# Mutating an antibody Fv against an anti-sigma B factor antagonist

The target is the anti-sigma B factor antagonist from Umezawaea.

Target sequence: MTNVPPPTTAAEDVVVVVSGGDLDMDGASDLSIDLGLAISARPRAVIADLTAVRFLSAAGLSALERAHHHADAVHSRLAVVAAQRCVLLPLALTRLDAVLTMFRDLSAARTFVNDLLGAELGP

Starting Fv, numbered sequentially along each chain: VH: EVQLVESGGGLVQPGGSLRLSCAASGFTSSDYYMHWVRQAPGKGLEWVASINPEFGVTYYADSVKGRFTISADTSKNTAYLQMNSLRAEDTAVYYCARTEGFPTTRLGFSYWGQGTLVTVSS VL: DIQMTQSPSSLSASVGDRVTITCRASQSISYYLAWYQQKPGKAPKLLIYSASILQSGVPSRFSGSRSGTDFTLTISSLQPEDFATYYCQQNNTPPFTFGQGTKVEIK

Co-folded model of the target and the binder:
């Protein structure tokens, strides 16, 4: 599994969780665990980098939806990065794309998160 | 230059139909959400409908469900609003709008057209 | 449906004043709130998205903040060109409802 290690402190501002391959039942379970650990540390933001995902099952969709609600509950910001049709199509068909904050590449997601965190702290 | 241009507004009798168009130009991608927002004379803004043009996923306000249909033609970078069974309460300026963040509606409507007036009157 | 309640419905202020407009959501919308400015006869213009992020090209005298379900738009030093009606919009869950608007008049 090519996951980002869980954060070790509450001081981390942004955590990137990288996932790839097939998000079938096993892959979705791994993603859910990694996102759960990252969000539970209450970072300012979590970025789910799905750019290496080749397949997104119903279980993978559920893992993302649960992560969205979890992040909202702990006041952490979740951004999802994907550009490939095998991820974007299932999200659109289930309307989860209207729930998640999505970007086509990691650079755009990082810029958004940094701007959001800067604006919240004010001048 | 990025532009959204609405067309197709006009005067129509109650129970009639009208089709609005929103032509988009200057965008680097045609797969961002397109929206229709209306504003009755002297009133506030009301969201009407949204579409993801790439996948055809749609959303509607309760006030227009079953009467209005949003659609898109990505080859023309154009969204449409087919309005059937029109009522006096549908009288408004209709704006089209687009989000910047793909594919989400959560980042606000970054681009707006000039609006087209629809008047439903006997 | 999530209802967005703006206050005040209108206000008058002088050039240079600090102006505050409030928008309350009927339930949690997280940070997914946008502010728009609309001048008479014109389309709305996005000022702020995600509660606090300033849209590109918008003057820095505009700022947004969140406390729970209460959201605030602040104009730190009102300018003559800021005469307009201001709307909030929740972007969390369809239907993407707008507040009723706040008209700002400059004395």
């Amino acid at each position: 599994m090519t996951n980002v290690p869980p954060p070790t402190t509450a001081a981390e501002d942004v955590v990137v969780v990288v996932s790839g391959g097939d998000l079938d039942m096993d892959g979705a379970s791994d993603l859910s665990i990694d996102l759960g650990l990252a969000i539970s540390a209450r970072p300012r933001a979590v970025i789910a980098d799905l750019t290496a995902v080749r397949f997104l099952s119903a279980a993978g969709l559920s893992a993302l939806e649960r992560a969205h609600h979890h992040a909202d509950a702990v006041h952490s910001r979740l951004a999802v990065v994907a550009a490939q049709r095998c991820v974007l199509l299932p999200l659109a068909l289930t309307r989860l794309d209207a729930v998640l904050t999505m970007f086509r590449d990691l650079s755009a997601a990082r810029t958004f998160v940094n701007d959001l965190l800067g604006a919240e702290l004010g001048p | 230059e990025v532009q959204l241009v609405e067309s197709g507004g006009g005067l129509v009798q109650p129970g009639g139909s009208l089709r609005l168009s929103c032509a988009a130009s200057g965008f680097t991608s045609s797969d961002y959400y397109m929206h229709w927002v209306r504003q009755a004379p002297g009133k506030g803004l009301e969201w009407v409908a949204s579409i993801n043009p790439e996948f055809g996923v749609t959303y509607y306000a309760d006030s227009v469900k079953g009467r209005f249909t949003i659609s898109a033609d990505t080859s023309k970078n154009t969204a449409y609003l087919q309005m059937n069974s029109l009522r006096a309460e549908d009288t408004a300026v209709y704006y089209c709008a687009r989000t910047e963040g793909f594919p989400t509606t959560r980042l606000g409507f970054s681009y707006w057209g000039q609006g087209t007036l629809v008047t439903v009157s006997s | 449906d999530i209802q967005m309640t703006q206050s005040p419905s209108s206000l008058s202020a002088s050039v240079g004043d600090r102006v505050t407009i409030t928008c309350r959501a009927s339930q949690s919308i997280s940070y997914y709130l946008a502010w728009y400015q609309q001048k008479p006869g014109k389309a709305p213009k996005l000022l702020i998205y995600s509660a606090s992020i300033l849209q590109s090209g918008v003057p820095s005298r505009f700022s947004g903040s969140r406390s729970g379900t209460d959201f605030t738009l602040t104009i730190s030093s009102l300018q003559p060109e800021d005469f307009a009606t201001y709307y909030c919009q929740q972007n969390n869950t369809p239907p993407f409802t707008f507040g009723q608007g706040t008209k700002v008049e400059i004395k």

All structures and binding outcomes here are computational predictions, and none has been measured.

## Trial 1: VL S28N and I53R

VL S28, in CDR-L1, only grazes target D72, while VL I53, in CDR-L2, lies against target F112, D115 and L116. With both mutated, predicted affinity falls sharply, and the starting design remains the parent.

The variant cannot be placed reliably on the target. Arginine may suit the hydrophobic F112 and L116 poorly, even with D115 nearby, but its effect cannot be separated from that of S28N.

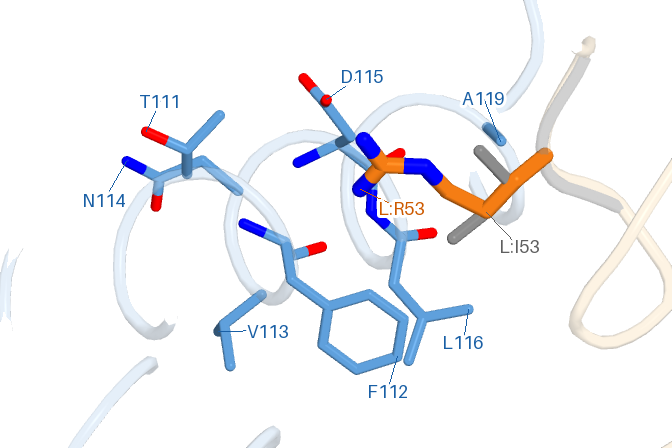
VL I53R, overlaid on the parent's pose near target F112, D115 and L116, with the old side chain gray, the new one orange and target residues blue. The close-ups each come from a single predicted structure, whose polar contacts are dashed; the text goes by what most predictions agree on, which may be fewer bonds.

## Trial 2: VH T105S

VH T105, in CDR-H3, makes marginal contact with target A98. The serine variant scores about level with the parent and is not kept.

Serine brushes A98 in the same way, suggesting that the methyl group does little here. The VH E54 salt bridge to target R85 and the VH P103 contact with target M102 disappear without evident cost.

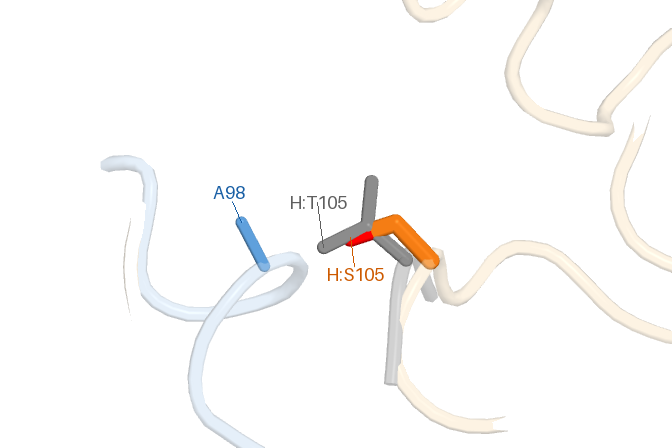
VH T105S beside target A98.

## Trial 3: VL Y32N

VL Y32, in CDR-L1, hydrogen-bonds to target T101. With asparagine in its place the modelled interface improves, and this variant becomes the parent.

Asparagine hardly reaches T101, so its own contacts do not explain the gain. VH F102 now meets target F103, while the E54–R85 and P103–M102 contacts again drop out. Removing the bulky ring may let CDR-H3 settle differently.

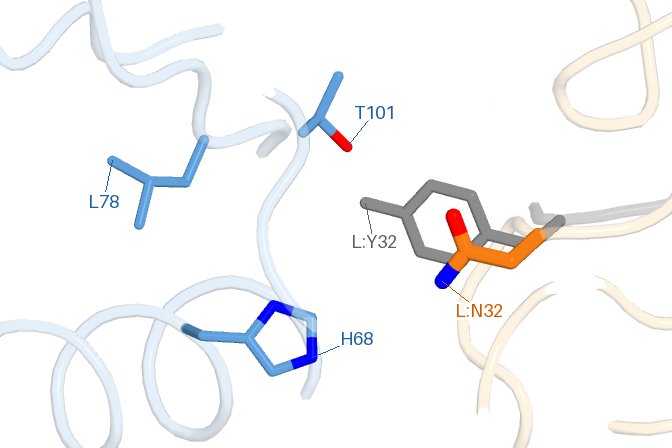
VL Y32N with target H68, L78 and T101.

## Trial 4: VH F102V with VL Y31S and S52R

VH F102 rests against target F103. VL Y31 lies along target R77 and hydrogen-bonds to T101 and the L78 backbone, while VL S52 skims target L116 and A119. The triple mutant is predicted to bind worse and is set aside.

V102 still contacts F103, R52 reaches target E120, and VH P103 regains target M102. S31, however, loses both hydrogen bonds and most of the R77 contact. That is a plausible cost, though no mutation is tested alone.

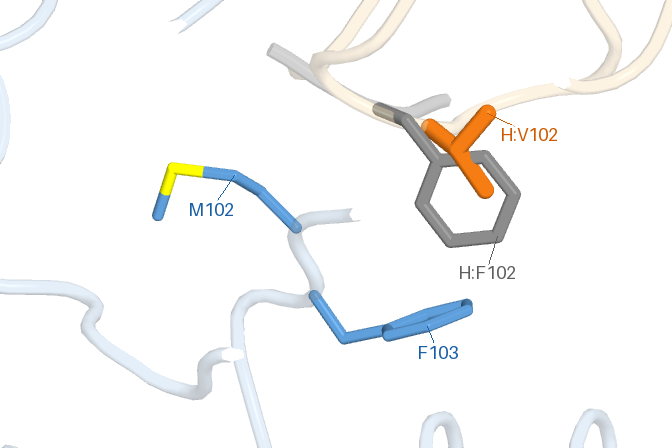
VH F102V with target M102 and F103.

## Trial 5: VH Y33F and F102L with VL I53Y

VH Y33, in CDR-H1, hydrogen-bonds to target D97. VH F102 contacts target F103, and VL I53 covers target F112, D115 and L116. Together the mutations score below the parent, which stands.

Without the hydroxyl, F33 cannot bond to D97, and L102 makes only glancing contacts. Y53 gains a hydrogen bond to D115 but leaves F112. Any of these losses could outweigh the new bond.

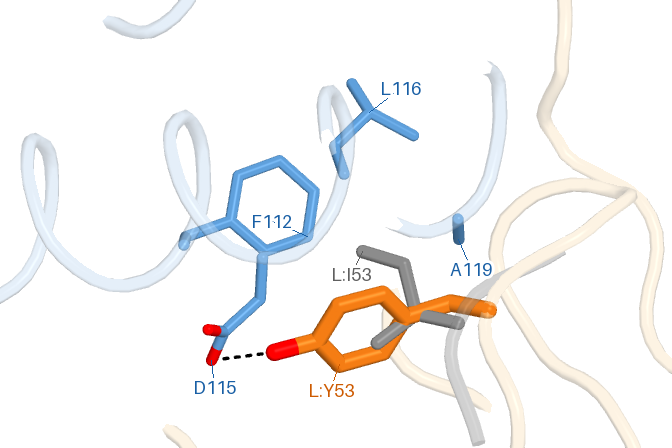
VL I53Y among target F112, D115, L116 and A119.

## Trial 6: VH T104P

VH T104, in CDR-H3, hydrogen-bonds to the backbone of target L100. On mutation to proline the modelled interface deteriorates, so threonine stays.

P104 has no lasting contact, and VL Y49 loses target F112, although VH P103 gains target M102 and F103. Proline cannot donate a hydrogen bond and restricts the backbone, which probably matters in this version of the loop, where it follows another proline.

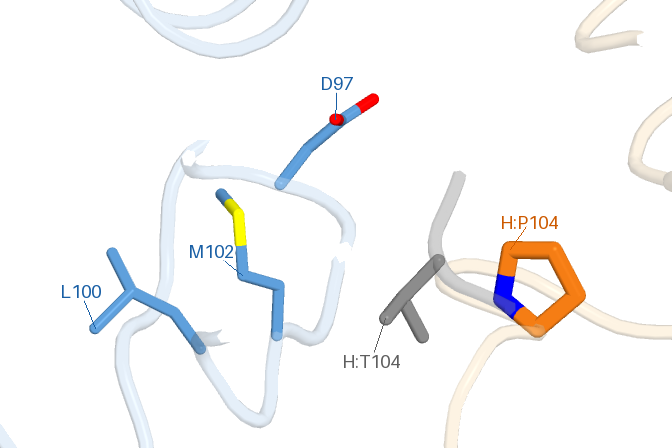
VH T104P near target D97, L100 and M102.

## Trial 7: VH V57E, Y59T and R106K

In CDR-H2, V57 contacts target A92, L93 and R95, and Y59 contacts R95 and A98. In CDR-H3, R106 lies against target V99 and L100 and bonds to the V99 backbone. This combination is expected to reduce affinity and is dropped.

E57 forms a salt bridge with R95, but gives up A92 and L93 and sits close to the like-charged D97. T59 loses A98, whereas K106 keeps the arginine's contacts and adds to them. The CDR-H2 changes therefore look the likelier cause.

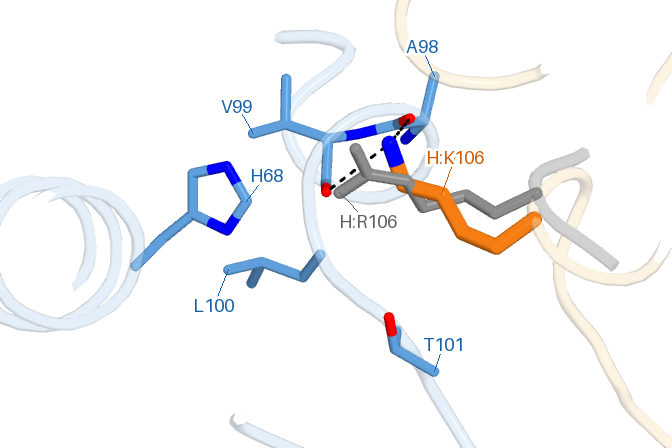
VH R106K with target A98, V99, L100 and T101.

## Trial 8: VH D31S and VL I53L

VH D31, in CDR-H1, forms a salt bridge with target R104, and VL I53 sits against target F112, D115 and L116. Predicted affinity falls for the pair, leaving the parent unchanged.

S31 offers R104 only a neutral hydrogen bond, and L53 keeps F112 and L116 but loses D115. Either the missing charge or the altered branching could be responsible.

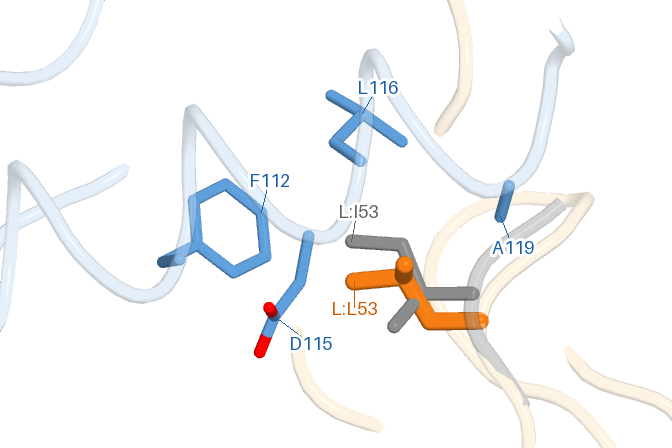
VL I53L with target F112, D115 and L116.

## Trial 9: VH F55I, F102R and R106G

VH F55, in CDR-H2, spans target R85, L88, L89 and A92 on a helix. VH F102 meets target F103, and VH R106 engages target V99 and L100. The variant scores far below the parent and is discarded.

No dependable pose emerges, so any explanation is tentative. Isoleucine may cover the helix less well than a ring, R102 may be repelled by target R104, and glycine may loosen CDR-H3.

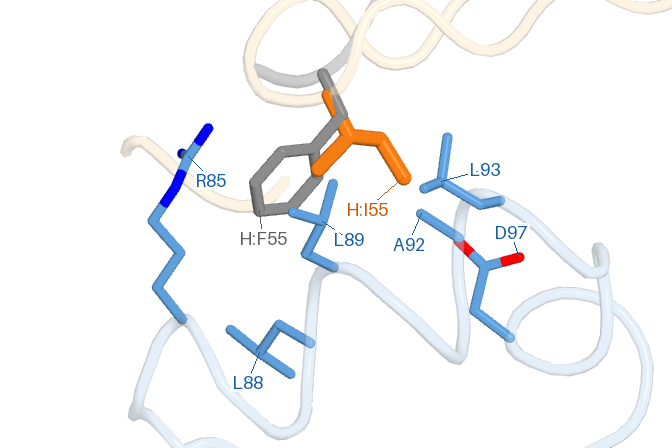
VH F55I, overlaid on the parent's pose beside target R85, L88, L89 and A92.

## Trial 10: VH V57S

VH V57 nestles against target A92, L93 and R95. Serine is predicted to bind worse, and valine is retained.

S57 hydrogen-bonds to the A92 backbone but loses the valine's packing. As with glutamate, a polar interaction seems a poor exchange for nonpolar contact here, and this time the position is tested alone.

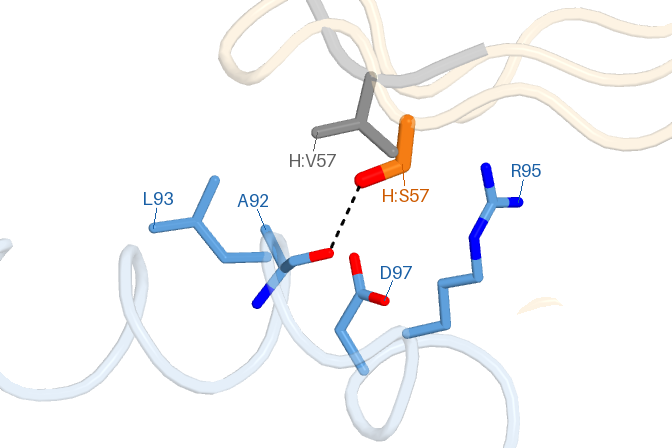
VH V57S with target A92, L93 and R95.

## Trial 11: VH P103S and R106P with VL T93P

VH P103 only brushes target D97, while VH R106 contacts target V99 and L100 and bonds to the V99 backbone. VL T93, in CDR-L3, has no persistent target contact. Predicted affinity rises, and all three mutations carry forward.

Neither new proline holds the target, but S103 bonds to the backbone of target M102 and contacts F103. VH T104 trades its L100 bond for a backbone-to-backbone bond with M102 and contact with R104, and VH F102 reaches target F112. Relocating the proline may reshape CDR-H3 to follow the target's loop, although the credit belongs to the set.

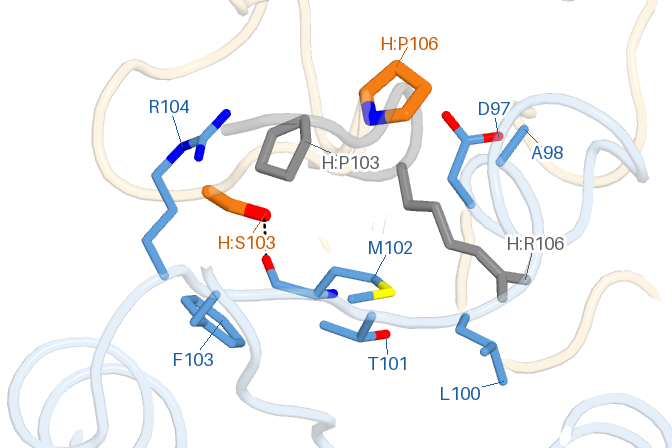
VH R106P and P103S along target L100, T101, M102, F103 and R104.

## Trial 12: VH Y59L and T105I with VL N92R

VH Y59 contacts target R95. VH T105 now bonds to the backbone of target L100 and M102 and touches T101, while VL N92 lies against target V99. The modelled interface deteriorates markedly, and the parent stands.

L59 keeps R95, but R92 makes only faint contacts, and I105, lacking a hydroxyl, loses the hydrogen bonds and meets A98 instead. VH T104 also loses its M102 bond, and VH F102 leaves target F103 and F112. New CDR-H1 and CDR-H2 contacts apparently cannot offset this unravelling of CDR-H3, for which T105I is a likely but unproven cause.

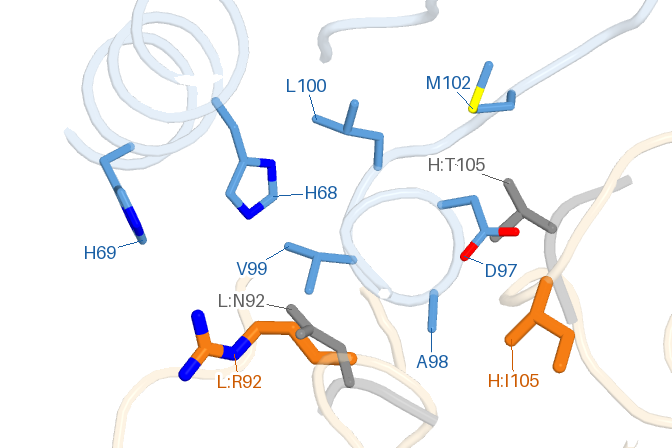
VH T105I and VL N92R near target H68, A98, V99, L100 and M102.

## Trial 13: VH S103Y and P106R

VH S103 bonds to the target M102 backbone and contacts F103, while VH P106 makes no stable contact. The double mutant is expected to reduce affinity and is not adopted.

R106 recovers V99 and L100 and bonds to T101, and Y103 turns to target L88. VH T104 reverts from M102 to L100, and VH F102 swaps F112 for L88 and R104. The loop seems to slip toward its earlier arrangement, suggesting that pairing with M102 is worth more than the arginine's contacts.

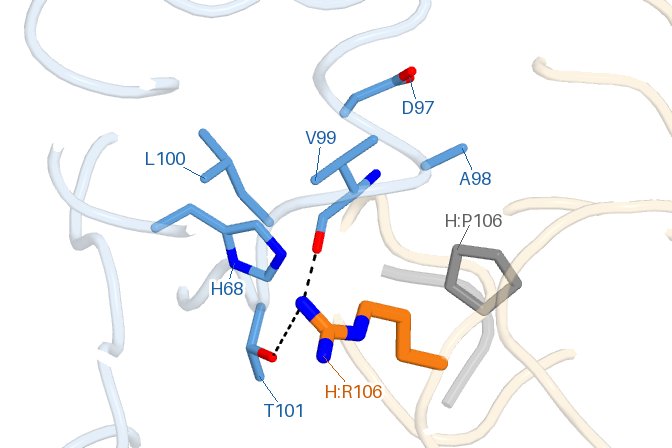
VH P106R with target V99, L100 and T101.

## Trial 14: VH F102E and T104P

VH F102 contacts target F103 and F112. VH T104 pairs with the target M102 backbone and touches R104. The variant scores above the parent, and both mutations are kept.

P104 lies against M102 and R104, while E102 only grazes F103 and R104. Proline was unfavorable here in trial 6, but may suit the loop now that S103 and T105 supply the hydrogen bonds. Glutamate could complement the charge of R104, though it forms no salt bridge, and neither mutation is isolated in this background.

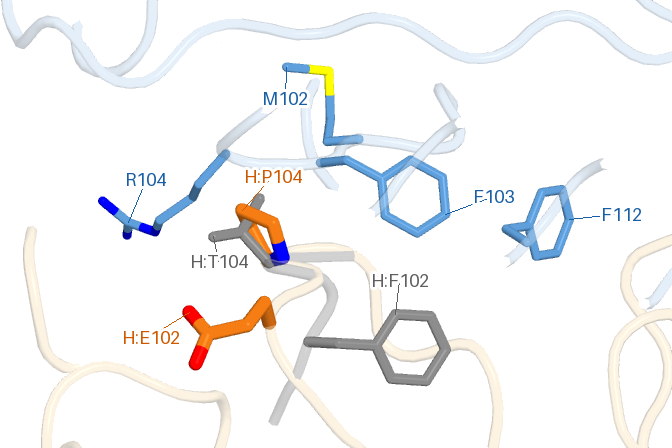
VH T104P and F102E with target M102, F103, R104 and F112.

## The final design

The best design is that of trial 14, carrying VH F102E, P103S, T104P and R106P with VL Y32N and T93P. It is predicted to bind far better than the start, with moderate confidence in the modelled interface.

Final sequence: VH: EVQLVESGGGLVQPGGSLRLSCAASGFTSSDYYMHWVRQAPGKGLEWVASINPEFGVTYYADSVKGRFTISADTSKNTAYLQMNSLRAEDTAVYYCARTEGESPTPLGFSYWGQGTLVTVSS VL: DIQMTQSPSSLSASVGDRVTITCRASQSISYNLAWYQQKPGKAPKLLIYSASILQSGVPSRFSGSRSGTDFTLTISSLQPEDFATYYCQQNNPPPFTFGQGTKVEIK

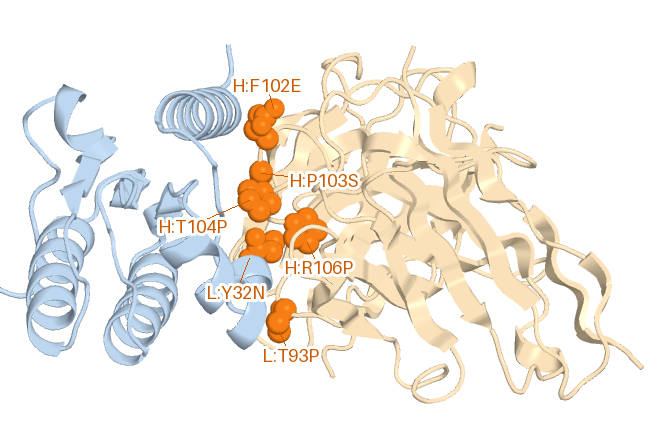
The final complex, with the target pale blue, the binder pale orange and side chains that differ from the start as orange spheres.

## What this target wants from a binder

The predictions favor a CDR-H3 that follows the target's loop from D97 to R104. Small hydroxyl side chains at VH 103 and 105 bond to its exposed backbone, with prolines at 104 and 106 probably setting the shape. Bulky replacements at 103 or 105 appear only in variants with lower predicted affinity, and the value of proline at 104 depends on its neighbors.

Against the target's L88–R95 stretch, the models favor nonpolar contact from VH F55, V57 and Y59, with the clearest evidence against a polar residue at 57. Target D97 takes hydrogen bonds from VH Y33 and N52 and is best spared a nearby acid, whereas target R104 pairs with one, VH E54 in the final model.

On the light chain, the favored design has the smaller asparagine at 32, Y31 against target R77, and S30 and R66 engaging target D72. Target F112 is covered by VL Y49, VL I53 and VH L107, and no variant replacing I53 scores as well as its parent. Apart from VL 32, VH 57 and the early tests at VH 104 and 105, these preferences rest on combined mutations or modelled contacts alone.